Biochemist: A phenylalanine on a helix of our target, a PTS EIIB type-2 domain-containing protein, sits at the heart of the site a nanobody is designed to cover.

The target reads: MKIMAVCGSGLGSSFMMEMNIKKVLKAMDMTADVEHADLGSVTPDVADVFVMAKDIAYSANLPPEKVIIINNIIDLKEVEQKIRDYFNK

The starting binder reads: QVQLVESGGGLVQAGDSLRLSCAASGLTYTPSNMGWFRQAPGREREFVASISYSGSTEYGTDSVKGRFAISRDNAKNTMYLQMNSLKPEDTAVYYCAADLRVRPGVSRSYWGQGTQVTVSS

Here is the predicted structure of the unmutated complex.
Amino acid sequence: MKIMAVCGSGLGSSFMMEMNIKKVLKAMDMTADVEHADLGSVTPDVADVFVMAKDIAYSANLPPEKVIIINNIIDLKEVEQKIRDYFNK
Amino acid sequence: QVQLVESGGGLVQAGDSLRLSCAASGLTYTPSNMGWFRQAPGREREFVASISYSGSTEYGTDSVKGRFAISRDNAKNTMYLQMNSLKPEDTAVYYCAADLRVRPGVSRSYWGQGTQVTVSS
Repeated sequence: MKIMAVCGSGLGSSFMMEMNIKKVLKAMDMTADVEHADLGSVTPDVADVFVMAKDIAYSANLPPEKVIIINNIIDLKEVEQKIRDYFNK
Repeated sequence: QVQLVESGGGLVQAGDSLRLSCAASGLTYTPSNMGWFRQAPGREREFVASISYSGSTEYGTDSVKGRFAISRDNAKNTMYLQMNSLKPEDTAVYYCAADLRVRPGVSRSYWGQGTQVTVSS
């Protein structure tokens, strides 16, 4: 399984988002490849699930069923909750 | 195969300077972005500074801006952090990170093992 963090323009936020997703997956005992891409580089076929901030999700041309929207990417509790909710459907 | 190795940490007095280095090896091409993060005991890892391939910089907080300066030498795949006017609050393990393109439009972050910086009063 491949999870893609989709980032805007902030260099620090890109590193932080990937790190936080990996922390949550480890806490869930879940194995996945985690990578990141700029919004302009993503297509639906490059990953199984996409994680992104709310402010860029509007501009993403991705199937909604593949997208997890995070309001605060540095909030590990939110990141964990949203990822758990997605995979418990 | 990709390795990032930090060096230059140590024990210094408040007001001193240190210069950290991060050497990247095992690369097929120059990283697009590189950055420094730090983690004090019992705290979350925090963003310190980043620099793009073209030299654009970003700093994490006002308290480091003006005291710390990030730079990189693309020919050597090496990044530096000049830390001036060090304070006890700067005590942390400092980690370097680099973005490497793994496919067109897709990157993966790699992290070093960290170097300890301790600033005593």

Structural biologist: Every structure and outcome here is computed, not measured. Numbering is sequential along each chain, not an antibody scheme. Each mutant is compared with the template, the best binder so far.

Biochemist: How would binding shift if the binder took on G35R/S107P?

Structural biologist: It is predicted to weaken sharply, with no reliable pose. G35 grazes target F15, and S107 pairs backbones with target H36. Arginine may crowd the ring, or proline may spoil the pairing.

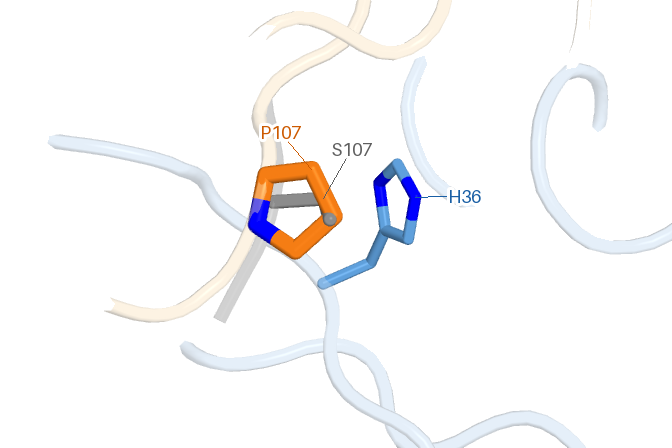
S107P overlaid on the template's pose near target H36, with the old side chain gray, the new orange and the target blue. In every panel, a dashed line is a polar contact in that particular model; the text counts only contacts that most of the models share.

Biochemist: Could N33W/G105T/S107N boost affinity?

Structural biologist: No, predicted binding drops. In the template, N33 rests against target L11, while G105 and S107 lie by target H36. The mutant has no dependable placement, leaving the culprit unclear.

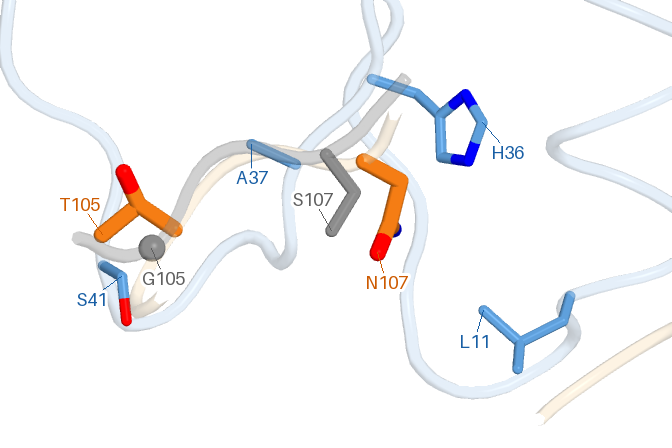
S107N and G105T with target L11, H36, A37 and S41.

Biochemist: Is I51F/E58I enhancing, neutral or detrimental?

Structural biologist: Detrimental, by prediction. I51 only brushes target L11, but E58 hydrogen-bonds to that residue's backbone, which an isoleucine side chain cannot do. That may matter, though the mutant's pose is uncertain.

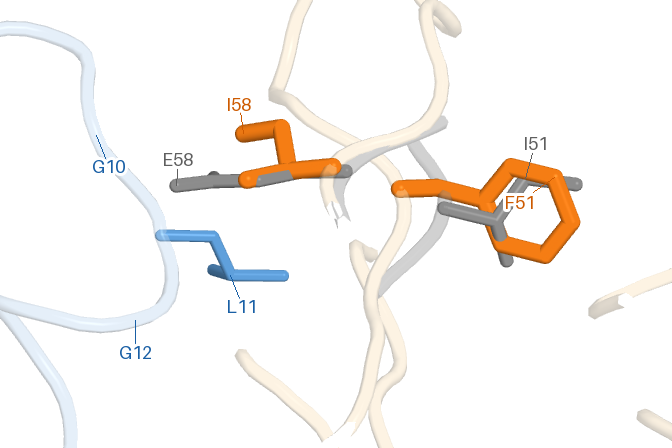
E58I and I51F with target G10, L11 and G12.

Biochemist: What affinity change is expected for S109G?

Structural biologist: None to speak of, so the template stays. Glycine keeps the backbone hydrogen bond to target E18. Serine's side-chain bond to it and packing against target F15 both go, and seem dispensable.

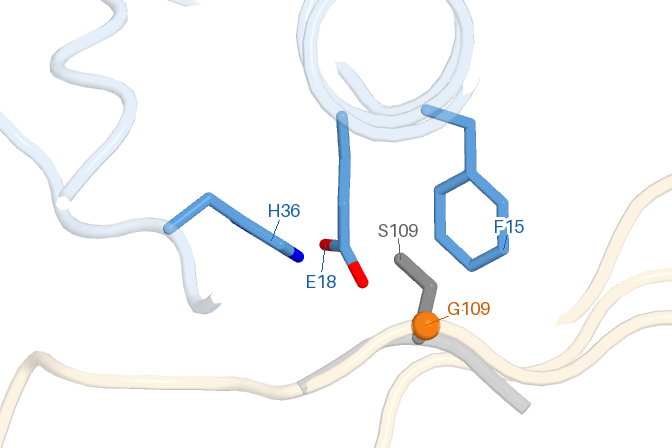
S109G with target F15, E18 and H36.

Biochemist: Would S50L/R103K/S109Y be a stronger or weaker candidate?

Structural biologist: Weaker, the prediction suggests. S50 contacts target L11, R103 forms a salt bridge with target E35, and S109 meets target F15 and E18. Added bulk may interfere, but no trustworthy pose shows where.

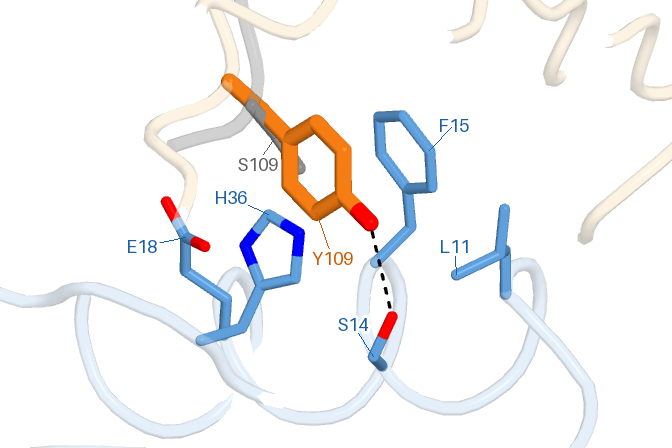
S109Y with target L11, S14, F15, E18 and H36.

Biochemist: What is the expected outcome of S107Y?

Structural biologist: Greatly improved predicted binding, making this the template. Like serine, tyrosine pairs backbones with target H36 and lies against it. Its ring may cover the histidine better, though the unchanged contacts don't explain the gain.

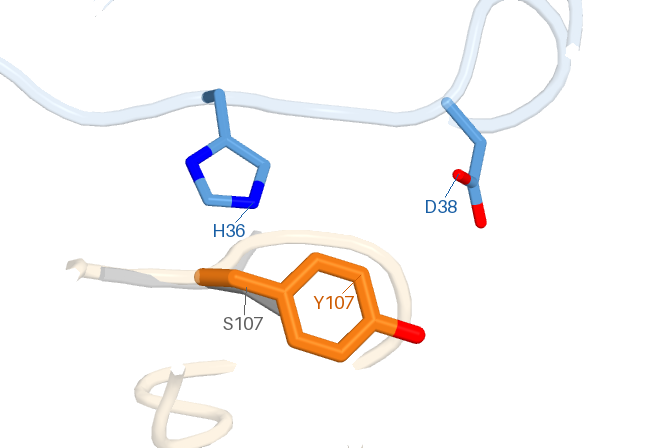
S107Y with target H36 and D38.

Biochemist: How would binding shift with S54G/D99S/Y107S?

Structural biologist: It is expected to weaken. Binder position 54 has no steady contact. S99 still touches target F15 and hydrogen-bonds to target H36, but stops packing against the latter. The template's backbone bond from G105 to target D38 also disappears. Losing tyrosine plausibly contributes.

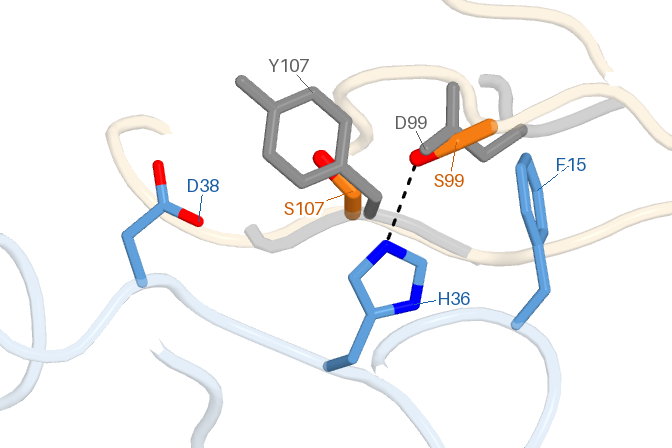
Y107S and D99S with target F15, H36 and D38.

Biochemist: Could R101S/P104E/Y107S boost binding?

Structural biologist: No, modelled binding falls. Contacts hardly change: binder position 101 has no lasting partner, 104 skims target S41, and 107 holds target H36. Removing tyrosine is again the suspect.

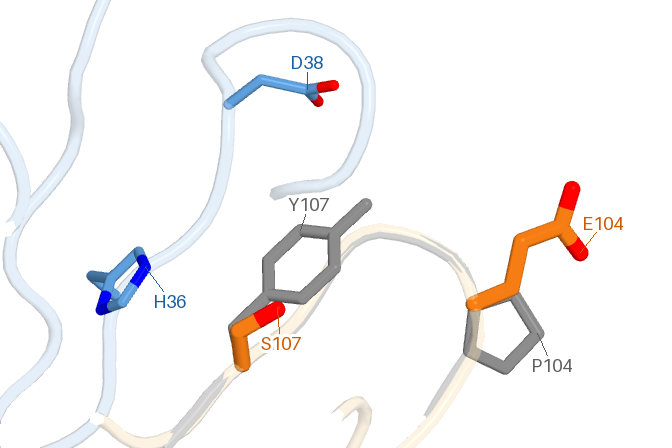
Y107S and P104E with target H36 and D38.

Biochemist: How would you classify D99A/V106I?

Structural biologist: Enhancing, as computed, and both swaps enter the template. A99 gives up target H36 but stays against target F15. I106 keeps target M4 and E35 and adds target V46. Better hydrophobic filling or shedding a charge beside the ring could be responsible.

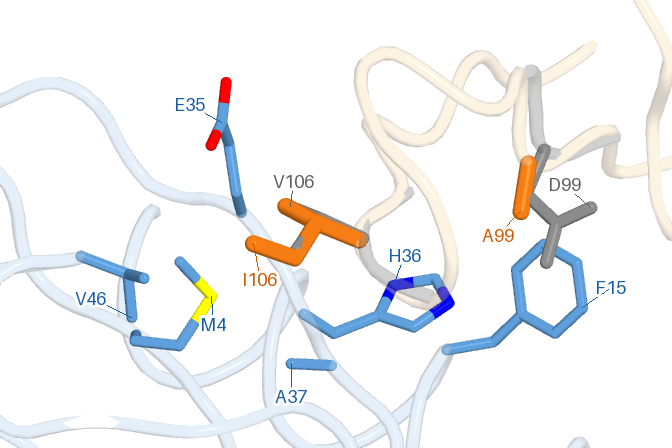
V106I and D99A with target M4, F15, E35, H36, A37 and V46.

Biochemist: What affinity change is expected for T30S/N33K/G35A?

Structural biologist: A predicted increase, and all three carry forward. Binder position 33 trades target L11 for F15, and A35 packs against that ring where glycine only grazed it. Binder S50 also leaves target L11, while position 30 stays uninvolved. A snugger pocket for the phenylalanine may explain it.

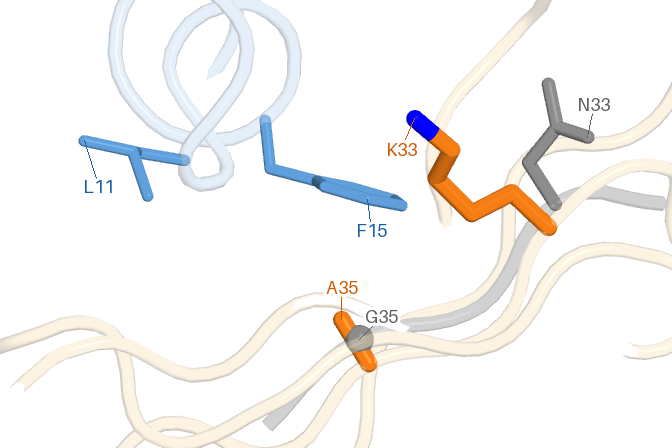
N33K and G35A with target L11 and F15.

Biochemist: Would S109Y alone make a stronger or weaker candidate?

Structural biologist: Much weaker, by prediction. Tyrosine hydrogen-bonds to target S14 and packs broadly, but forfeits serine's bonds to target E18 and H36. Binder R108 also stops packing against target E35. Since glycine is tolerated in the starting binder, bulk is the likelier problem.

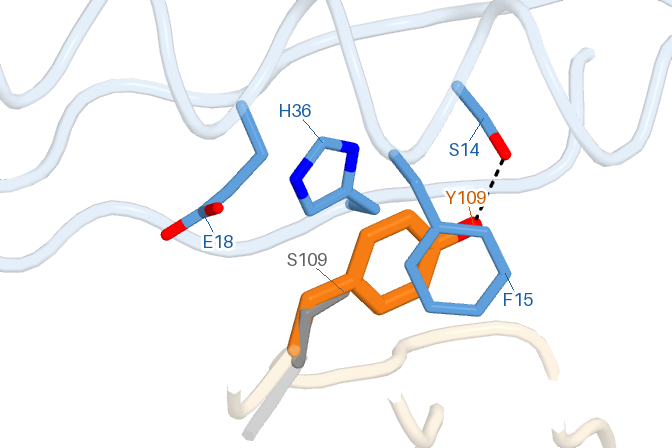
S109Y with target S14, F15, E18 and H36.

Biochemist: What should we expect from Y59V/I106L?

Structural biologist: Diminished binding in the model. V59 loses tyrosine's faint touch on target L11. L106 keeps target V46 but exchanges M4 and E35 for A37, so its branching may fit less well. Binder K33 gains bonds to target H36 and D38, apparently without compensating.

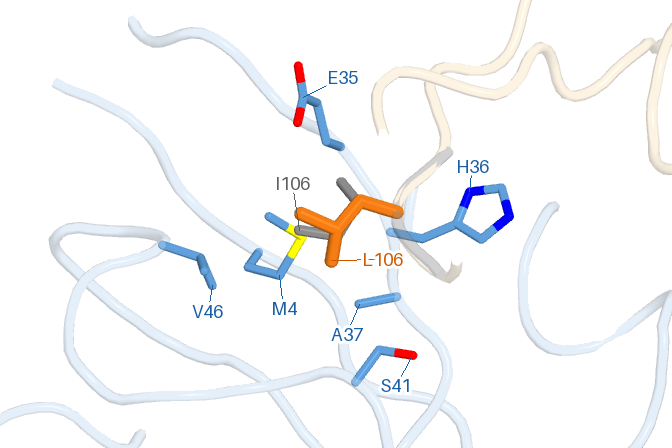
I106L with target M4, E35, H36, A37, S41 and V46.

Biochemist: How would G105P shift binding?

Structural biologist: It is predicted to weaken greatly. Glycine's backbone hydrogen bond with target D38 gives way to packing against target S41. Proline lacks an amide hydrogen and restricts the backbone, either of which could break the pairing.

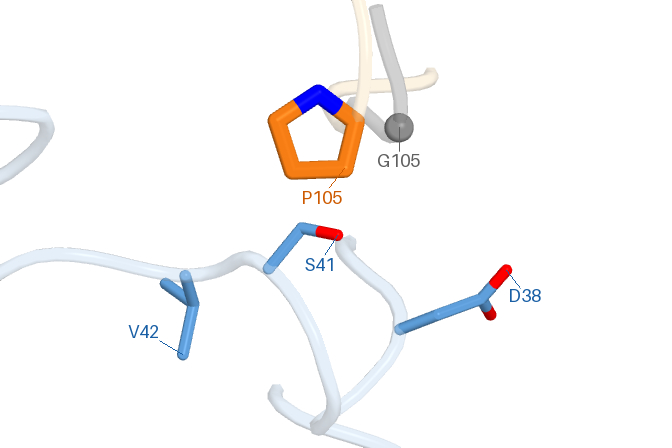
G105P with target D38, S41 and V42.

Biochemist: Could A97M boost affinity?

Structural biologist: No, computed binding falls steeply. Methionine still contacts target F15, but binder S109 loses that ring and binder F37 loses target G12. The longer side chain probably wedges the surfaces apart.

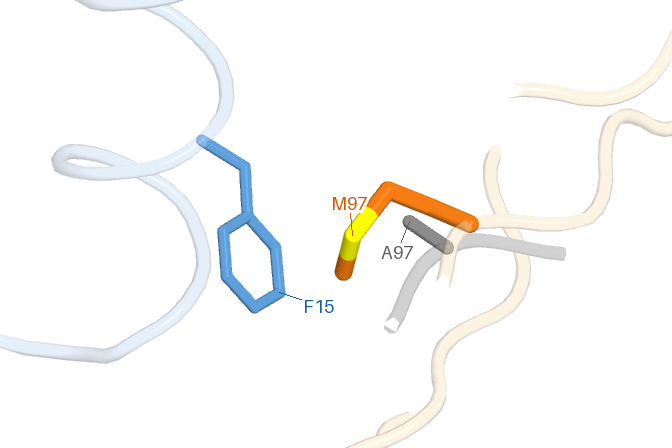
A97M with target F15.

Biochemist: Is I106P enhancing, neutral or detrimental?

Structural biologist: Strongly detrimental in the prediction. Proline retains target M4 but loses E35 and V46, and binder R108 stops packing against target E35. New salt bridges elsewhere don't rescue what may be a distorted CDR3 loop.

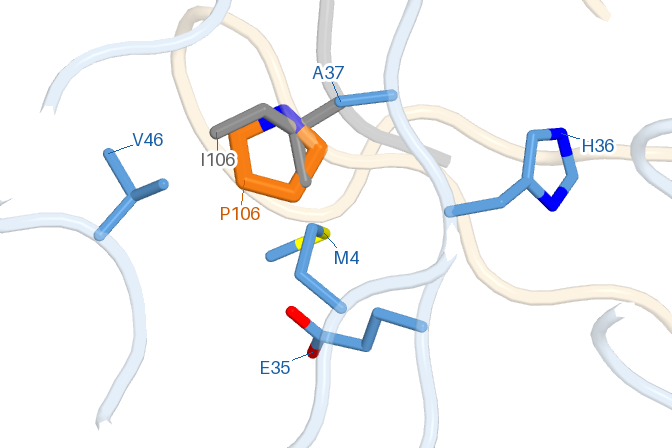
I106P with target M4, E35, H36, A37 and V46.

Biochemist: What affinity change is expected for A98P/I106M/S109T?

Structural biologist: A predicted decrease. Binder position 98 still only skims target F15. M106 exchanges target E35 for A37 and S41, while T109 loses the bond to target H36 and gains one to target K22. Binder W111 leaves target F15 and binder F37 leaves target G12, suggesting a shifted fit, with no single swap clearly to blame.

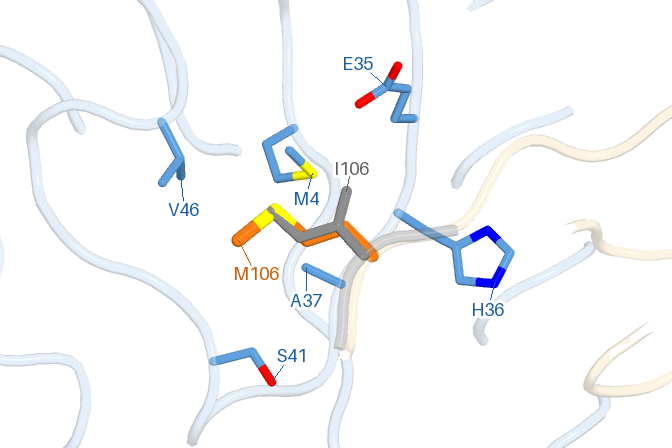
I106M with target M4, E35, H36, A37, S41 and V46.

Biochemist: Would I106A/R108Y be stronger or weaker?

Structural biologist: Far weaker as modelled, with no convincing pose. Alanine probably cannot span target M4, E35 and V46 as isoleucine does, and tyrosine cannot replace arginine's salt bridge to target E35.

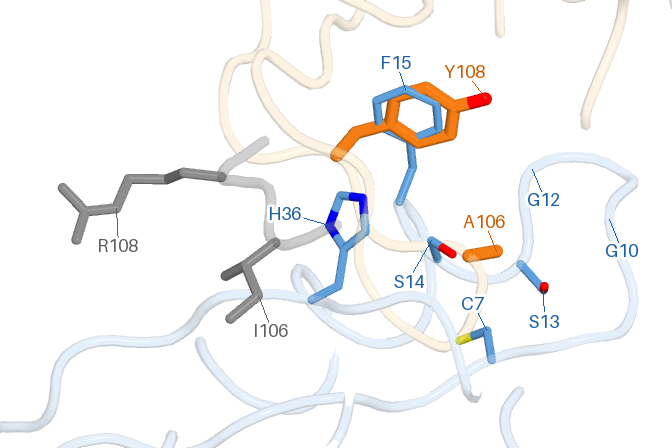
I106A and R108Y overlaid on the template's pose, with target residues including S14, F15 and H36.

Biochemist: Which design comes out best?

Structural biologist: The one carrying T30S/N33K/G35A/D99A/V106I/S107Y, predicted to bind far better than the start, with a confidently modelled interface.

It reads: QVQLVESGGGLVQAGDSLRLSCAASGLTYSPSKMAWFRQAPGREREFVASISYSGSTEYGTDSVKGRFAISRDNAKNTMYLQMNSLKPEDTAVYYCAAALRVRPGIYRSYWGQGTQVTVSS

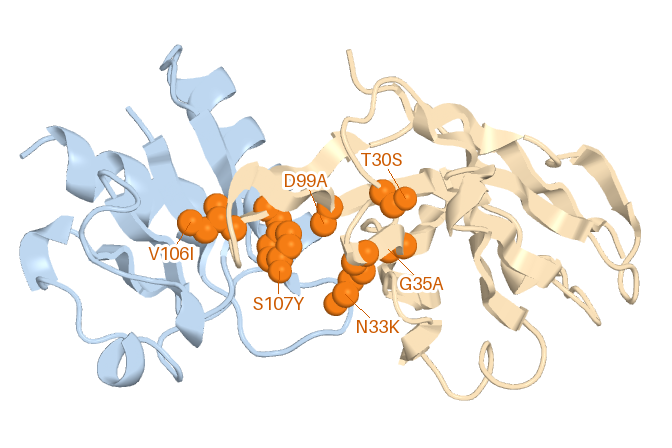
The whole final complex, target pale blue and binder pale orange, with side chains that differ from the start as orange spheres.

Biochemist: So what does this target want from a binder?

Structural biologist: The predictions favor a close-fitting pocket around target F15, lined by the binder's small A35, A97 and A99, its aromatic F37 and W111, and K33. Nearby, binder F47 and E58 hold target L11 through packing and a hydrogen bond.

They also favor a CDR3 that pairs backbones with target H36 and D38, using tyrosine at 107 and glycine at 105. Between them, isoleucine at 106 reaches target M4 and V46, while arginine at 108 meets the charge of target E35. They argue against proline at binder 105 or 106, bulk at 97 or 109, and trading this fit for extra contacts elsewhere.